The target is the putative HTH-type transcriptional regulator YbaQ from Acetobacteraceae.

Target sequence: MPRDRHRCPTHPGELLRLDVIPAGFKETSEIAQAPGISCPHLHEILATRKPITPELAERLGQLLGNGPDLWIRMQAAHDDWQAAHPGIP

Starting nanobody, numbered sequentially along the chain: QVQLVESGGGLVQAGGSLRLSCAASGFTSDDYFLYWYRQAPGKEREWVAAIVMSSGKTEYADSVKGRFTISRDNAKNTVYLQMNSLKPEDTAVYYCYVLSEDRYWGQGTQVTVSA

Structure prediction before any mutation:
């Protein structure tokens, strides 16, 4: 069966927390070493409480080798859904 | 539309080899991640290996390092999992999983390793 396409798009912080970091591509400490990123700020992103900024998207794309565009598109899709569904956390 | 087609599963004796394939289509770019997961009867699904499609960067679970190799065909959207020195504990349904704007799972392919 296809996946439910009507659910909220994945927050890119959730992707990092559940898929990227556990697979060993990068540790949270390695990501937090990037200029302009603090460990507490990164934890807020992993908890989906704060957005991935354009600066972090560039850094993640560089570190992981996939470029910034996926991160930017995921955050935008999540934000667009939230704007269309006010009152849903 | 995104489609994942897995193949290559089967029955093999311990010490043998199999090569799994995952053909991924419907993606507009190569900035996605492709994972192999497996699930044995009565156990939770576990990560096996992953590749960043744009860079070719790979990672492996400790339980399969040195025995399994993930690779890609640059001319195709196809990823392979070469499984060597197979053990009975490698018996599982193996899933292709793609991470892009959303999460996509294949249907799974059975690998059975007999003693």
């Amino acid at each position: 069966m296809p996946r439910d396409r009507h659910r909220c798009p994945t927050h890119p912080g959730e992707l990092l927390r559940l898929d990227v970091i556990p697979a060993g591509f990068k540790e949270t400490s390695e990501i937090a070493q990037a200029p302009g990123i603090s460990c507490p700020h990164l934890h807020e992103i992993l908890a989906t409480r704060k957005p991935i900024t354009p600066e972090l998207a560039e850094r993640l794309g560089q570190l992981l080798g996939n470029g910034p565009d996926l991160w930017i598109r995921m955050q935008a899709a999540h934000d667009d859904w939230q704007a269309a569904h006010p009152g849903i956390p | 539309q995104v489609q994942l087609v897995e193949s290559g599963g089967g029955l093999v004796q311990a010490g043998g080899s199999l090569r799994l394939s995952c053909a991924a289509s419907g993606f507009t770019s190569d900035d996605y991640f492709l994972y192999w997961y497996r699930q044995a009867p009565g156990k939770e699904r576990e990560w096996v290996a992953a590749i960043v499609m744009s860079s070719g960067k790979t990672e492996y679970a400790d339980s399969v390092k040195g025995r399994f190799t993930i690779s890609r065909d640059n001319a195709k959207n196809t990823v392979y999992l070469q499984m060597n020195s197979l053990k009975p504990e490698d018996t599982a349904v193996y899933y292709c999983y793609v991470l892009s704007e959303d999460r996509y799972w294949g249907q799974g392919t059975q690998v059975t390793v007999s003693a």

All structures and binding effects described here are computed predictions, and none has been measured in a laboratory.

Q: If Asp31Pro were made in the binder, would predicted binding suffer?

A: Yes, it would. Asp31 in CDR1 forms a salt bridge with the target's Arg73 and hydrogen bonds with its Asn66 and the backbone of Leu70. Proline has neither a charge nor a backbone NH, which may be why the variant finds no reliable pose. The starting design remains the incumbent, the best so far.

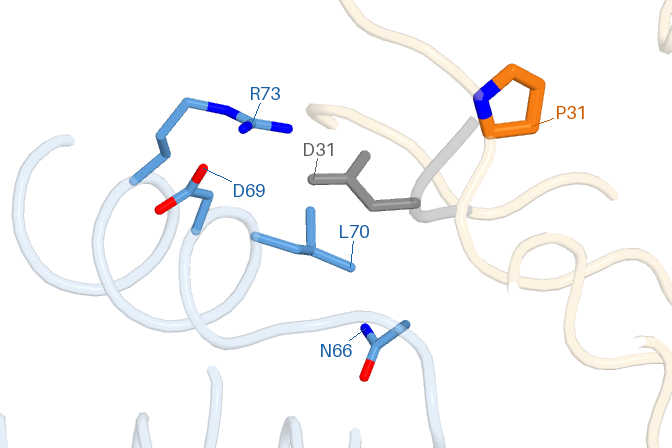
Asp31Pro laid onto the earlier pose near the target's Asn66, Leu70 and Arg73, with the old side chain gray, the new one orange and target residues blue. In every panel, a dashed line is a polar contact in that particular model; the discussion ignores those that don't recur across predictions.

Q: Is Glu101Ser predicted to be affinity-enhancing, affinity-reducing or neutral?

A: Neutral, so the incumbent stays. Glu101 in CDR3 lies against the target's Leu70 and forms a salt bridge with Arg73, whereas serine only grazes these residues and Met74. The binder's Arg103 gains a salt bridge with the target's Glu14, which may offset the loss.

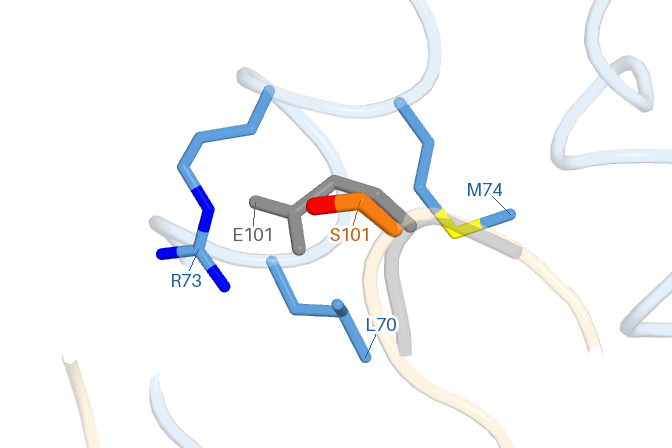
Glu101Ser beside the target's Leu70, Arg73 and Met74.

Q: Is Arg103Gly expected to make the binder stickier?

A: No, likely less sticky, and the replacement is dropped. Arg103 in CDR3 hydrogen-bonds to the target's Thr10 and pairs with its acidic Asp19. Glycine can make neither side-chain interaction and may also loosen the loop. The variant cannot be placed on the target with confidence.

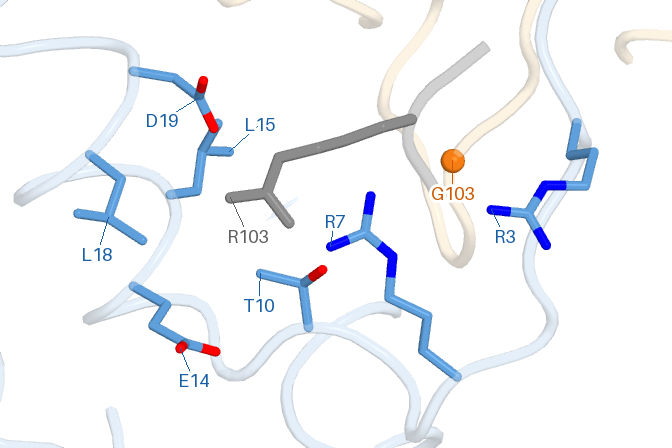
Arg103Gly with the target's Thr10, Glu14 and Asp19.

Q: Up, down or flat: where does Phe33Asn take predicted binding?

A: Down. Phe33 in CDR1 nestles among the target's Val20, Phe25, Leu64, Asn66, Leu70 and Trp71, a largely hydrophobic patch. A small polar amide is probably a poor substitute for the ring there, and no dependable pose emerges. The incumbent keeps its phenylalanine.

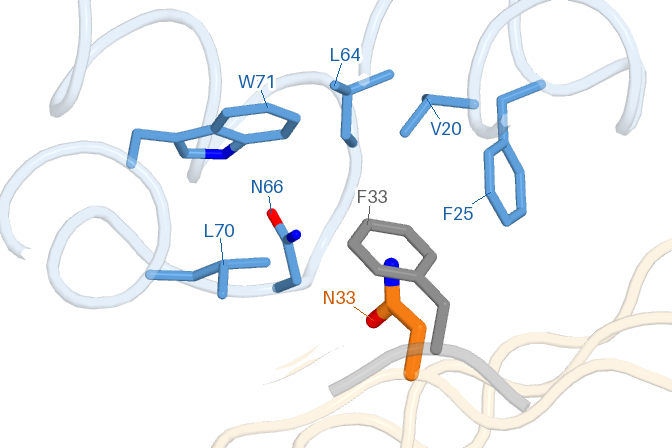
Phe33Asn among the target's Val20, Phe25, Leu64, Leu70 and Trp71.

Q: Is Phe33Ser likely to strengthen binding in the model?

A: No, it probably weakens it, and it too is set aside. Serine is smaller still and would cover little of the greasy surface that the ring occupies. The pose is again uncertain, so the lost packing is an inference.

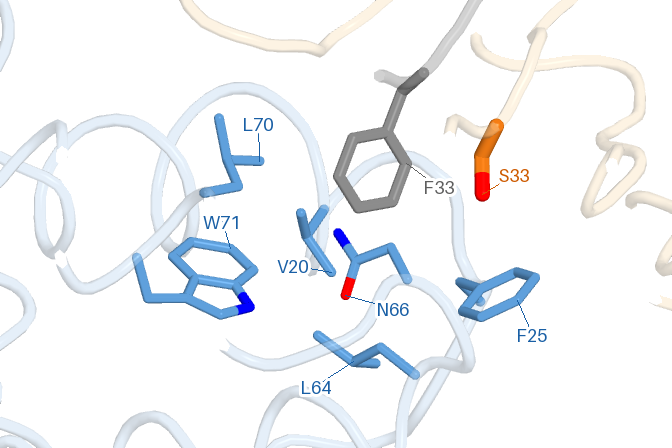
Phe33Ser facing the target's Val20, Phe25, Leu64, Leu70 and Trp71.

Q: Would computed binding suffer if Val52Lys were made?

A: Yes, and the incumbent stands. Val52 in CDR2 rests against the target's Phe25 and Asn66. Lysine yields no trustworthy pose, perhaps because a long, charged side chain is hard to fit where a compact one sits.

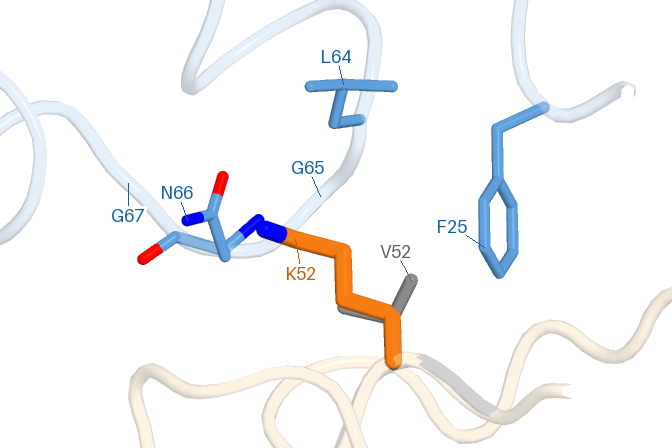
Val52Lys laid onto the earlier pose near the target's Phe25, Leu64, Gly65 and Asn66.

Q: How is Tyr35His classified for predicted affinity: enhancing, reducing or neutral?

A: Enhancing, and this variant becomes the incumbent. Tyr35 in CDR1 leans on the target's Asp19 and hydrogen-bonds to its backbone. Histidine keeps the packing but loses the bond, so the contacts alone do not explain the gain. A smaller polar ring may simply sit more comfortably beside the aspartate.

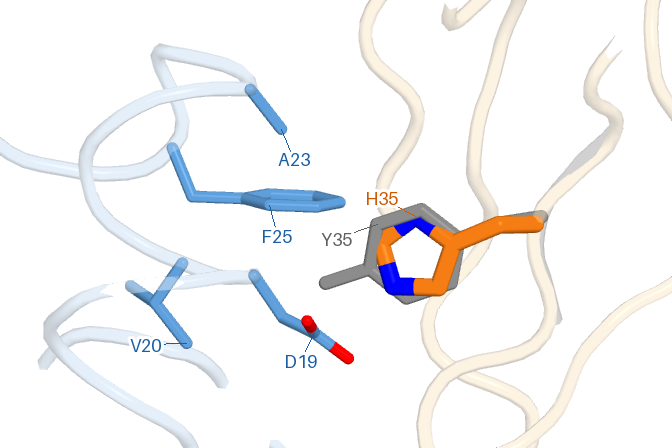
Tyr35His next to the target's Asp19, Val20 and Ala23.

Q: Is Ala50Phe likely to make the modelled binder stickier?

A: No, likely unchanged, and it is not kept. Both alanine and phenylalanine at this CDR2 position touch the target's Phe25. With the larger ring in place, the binder's Phe33 and Val52 lose contact with Phe25, and its Ser55 leaves the target's Gly65. The added bulk appears to trade one set of contacts for another.

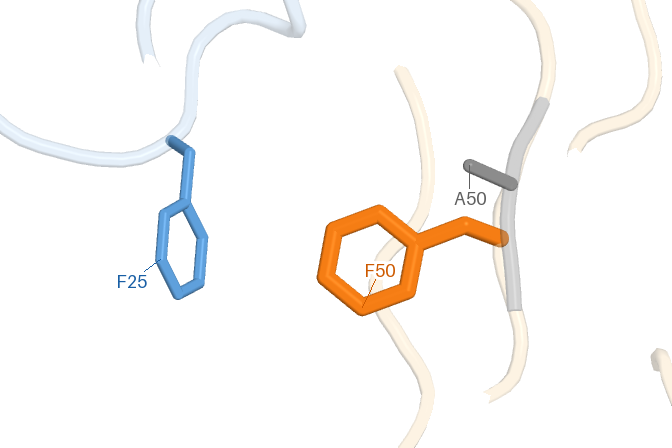
Ala50Phe against the target's Phe25.

Q: Does Phe33Val send predicted binding up, down or leave it flat?

A: Down, so Phe33 stays. In the incumbent, the ring reaches the target's Leu15 as well as the patch around Val20, Phe25 and Leu70. Valine is hydrophobic, yet like asparagine and serine it gives no convincing pose. This suggests that the site needs size or a flat aromatic face as well as greasiness.

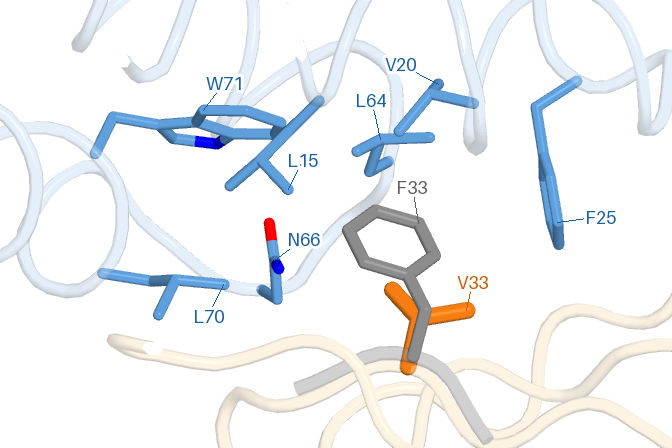
Phe33Val among the target's Leu15, Val20, Phe25, Leu70 and Trp71.

Q: Is Val52Thr expected to strengthen binding?

A: No, it is probably neutral, and the incumbent is unchanged. Threonine keeps valine's contact with the target's Asn66 but loses the one with Phe25, while the binder's Asp31 comes close to the like-charged Asp69 of the target. Threonine has nearly the shape of valine, which may be why the site tolerates it.

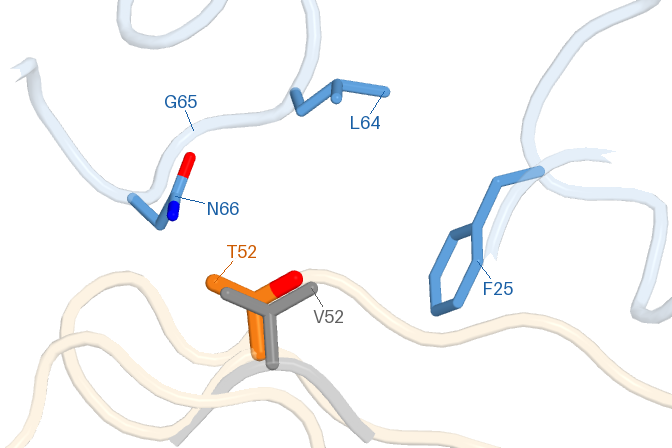
Val52Thr near the target's Phe25 and Asn66.

Q: If Asp102Ala were made, would binding be predicted to suffer?

A: No, it would hold steady, and the replacement is not adopted. Asp102 in CDR3 pairs with the target's Arg7 in the starting design, but in the incumbent it merely rests against Arg3. Alanine just brushes Thr10, and the binder's Glu101 loses its salt bridge to the target's Arg73. The aspartate seems to contribute little.

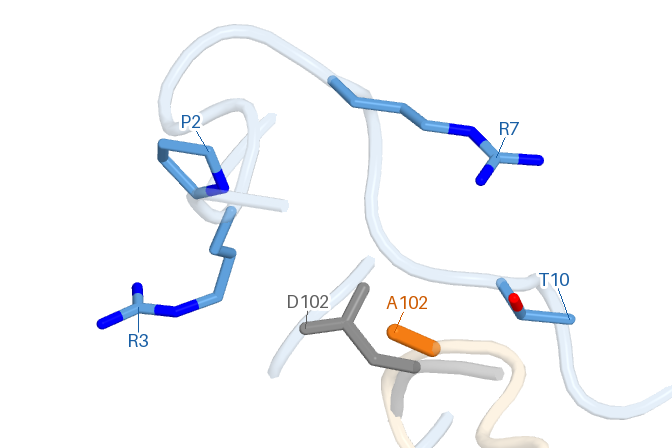
Asp102Ala near the target's Arg3, Arg7 and Thr10.

Q: Does Glu101Thr count as enhancing, reducing or neutral for computed affinity?

A: Neutral, leaving the incumbent in place. Threonine gives up the salt bridge with the target's Arg73, but it touches Met74 and makes a backbone-to-backbone hydrogen bond with Thr10. Together with the serine trial, this suggests that the charge at binder position 101 is dispensable.

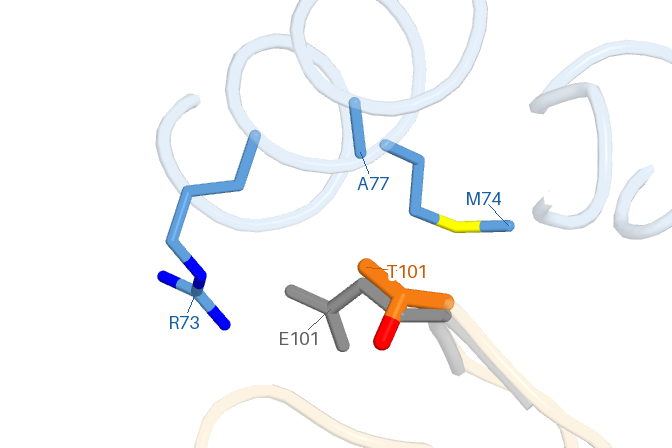
Glu101Thr beside the target's Arg73, Met74 and Ala77.

Q: Is Asp102Phe predicted to make the binder stickier?

A: Yes, likely stickier, and it joins His35 in a new incumbent. Where aspartate touches the target's Arg3, phenylalanine lies against Arg7 and Pro9, and the binder's Glu101 gains a hydrogen bond from its backbone to the target's Thr10. Aromatic rings pack well on proline and arginine, so this loop plausibly rewards a broad surface that alanine cannot supply.

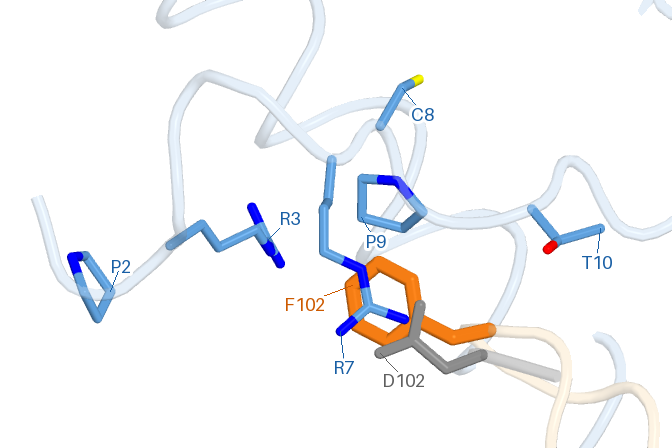
Asp102Phe with the target's Arg3, Arg7, Pro9 and Thr10.

Q: Up, down or flat: what does Val52His do to modelled binding?

A: Sharply down, and it is discarded. Valine's place against the target's Phe25 and Asn66 may be too tight for a rigid ring, and the variant settles into no credible pose. Lysine and histidine both fare badly while threonine is tolerated, which points to a limit on size.

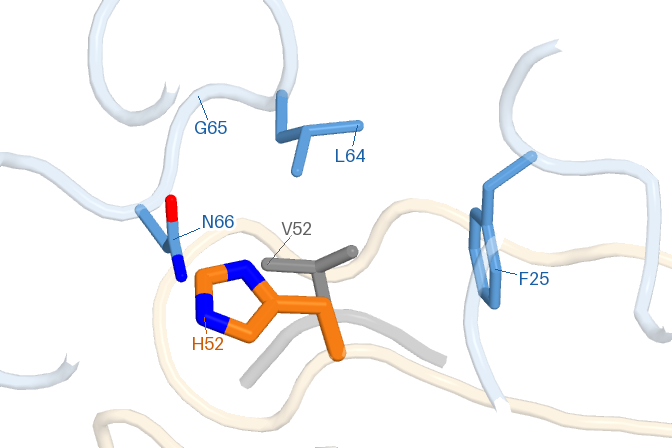
Val52His near the target's Phe25, Leu64, Gly65 and Asn66.

Q: Is Val52Asn likely to strengthen predicted binding?

A: Yes, likely, and it is carried forward with His35 and Phe102. Asparagine keeps the contact with the target's Phe25 and exchanges packing on Asn66 for a hydrogen bond to the backbone of Leu64. A compact amide can apparently make a bond that threonine does not, without the bulk of histidine.

Other contacts shift too, so that bond may not be the whole reason. The binder's His35 now hydrogen-bonds to the target's Asp19, and Ser54 touches Asn66. Meanwhile the binder's Ser29 loses a hydrogen bond to Arg73, Asp31 stops packing on Asn66, and Phe33 leaves Leu15.

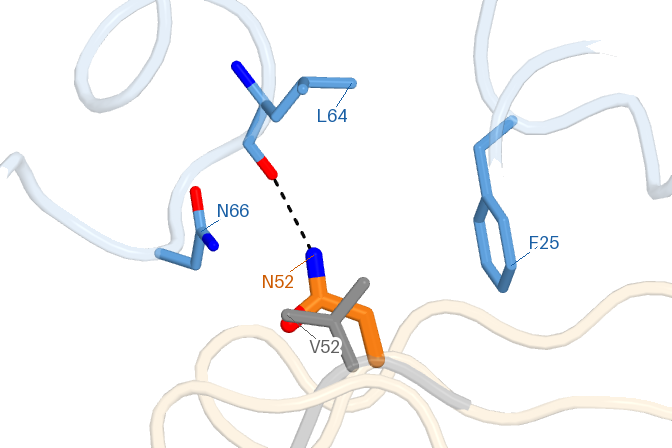
Val52Asn with the target's Phe25, Leu64 and Asn66.

Q: If Asp31Asn were made, would computed binding suffer?

A: Yes, severely, so the incumbent keeps Asp31. Asparagine still touches the target's Leu70 and hydrogen-bonds with Asn66, but the salt bridge to Arg73 and the bond to the Leu70 backbone are gone. The binder's Ser54 also loses its bond to the target's Gly65, and new contacts from Phe33 to Leu15 and Arg103 to Glu14 do not compensate. Since asparagine is so close to aspartate in shape, and proline also does poorly, the negative charge probably matters here.

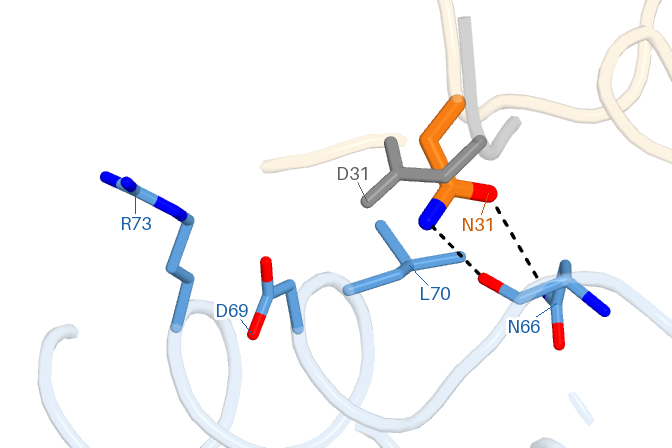
Asp31Asn beside the target's Asn66, Asp69, Leu70 and Arg73.

Q: Is Ser54Ile expected to enhance affinity, reduce it or be neutral?

A: It is expected to reduce it greatly, and it is not retained. Ser54 in CDR2 hydrogen-bonds to the backbone of the target's Gly65 and touches Asn66. Isoleucine lies against both but has no hydroxyl to make the bond, and the binder's Asn52 loses contact with the target's Phe25. A bulky, greasy side chain seems ill suited to this polar loop, even though the binder's Arg103 gains a salt bridge to the target's Glu14.

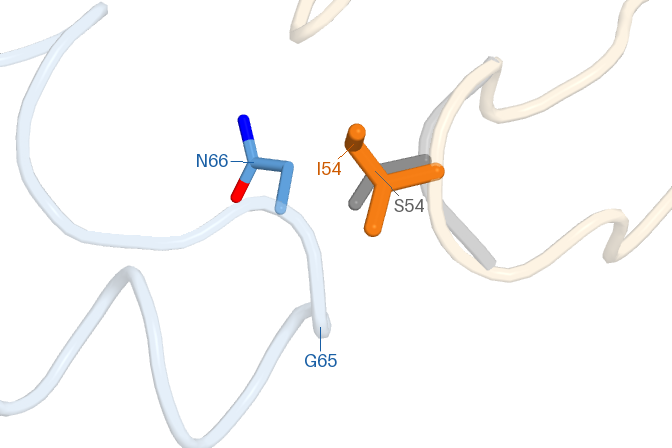
Ser54Ile against the target's Gly65 and Asn66.

Q: Is Phe102Met likely to make the binder stickier in the prediction?

A: No, likely less sticky, and the incumbent holds. Methionine touches the target's Arg7 and Pro9 just as phenylalanine does, and the binder even adds contacts with Asn66, Leu64 and Glu14, so the contacts do not account for the decline. A flat, rigid ring may fit this surface better than a flexible chain.

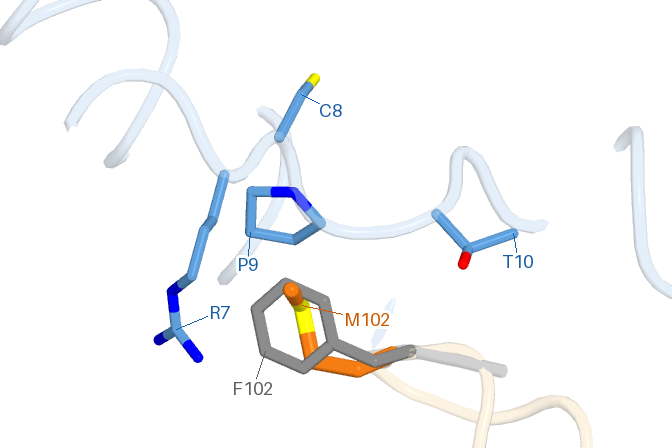
Phe102Met with the target's Arg7 and Pro9.

The best design overall carries Tyr35His, Val52Asn and Asp102Phe. It is predicted to bind far better than the starting nanobody, and its interface is modelled with confidence.

Final sequence: QVQLVESGGGLVQAGGSLRLSCAASGFTSDDYFLHWYRQAPGKEREWVAAINMSSGKTEYADSVKGRFTISRDNAKNTVYLQMNSLKPEDTAVYYCYVLSEFRYWGQGTQVTVSA

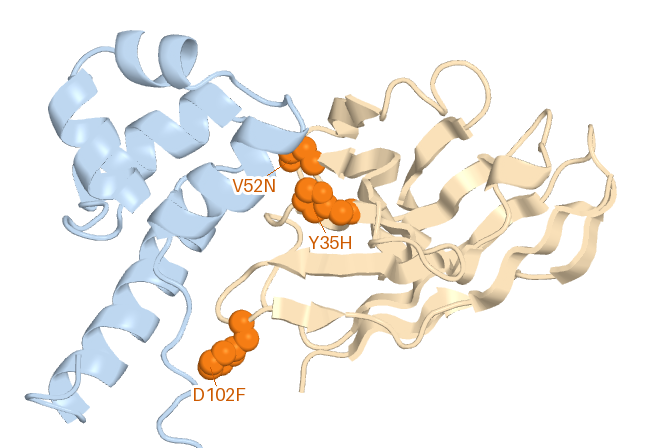
The whole final complex, with the target pale blue, the binder pale orange and the side chains that differ from the start shown as orange spheres.

For this target, the predictions favor a large aromatic residue at binder position 33, against the target's Val20 and Phe25, and an aspartate at 31 to pair with its Arg73. Beside the target's Asp19 they favor histidine over tyrosine at 35. Along the target's Leu64, Gly65 and Asn66 they prefer compact side chains that hydrogen-bond to the backbone, namely asparagine at 52 and serine at 54. In CDR3 they favor phenylalanine at 102, lying on the target's Arg7 and Pro9. Arginine at 103 is preferred to glycine, although it makes no evident contact in the final model. Binder positions 50 and 101 tolerate the replacements tried without benefiting from them.

The changes to avoid, by these predictions, are shrinking the side chain at 33, removing the charge at 31, putting a long or bulky residue at 52, and exchanging the hydroxyl at 54 for hydrophobic bulk.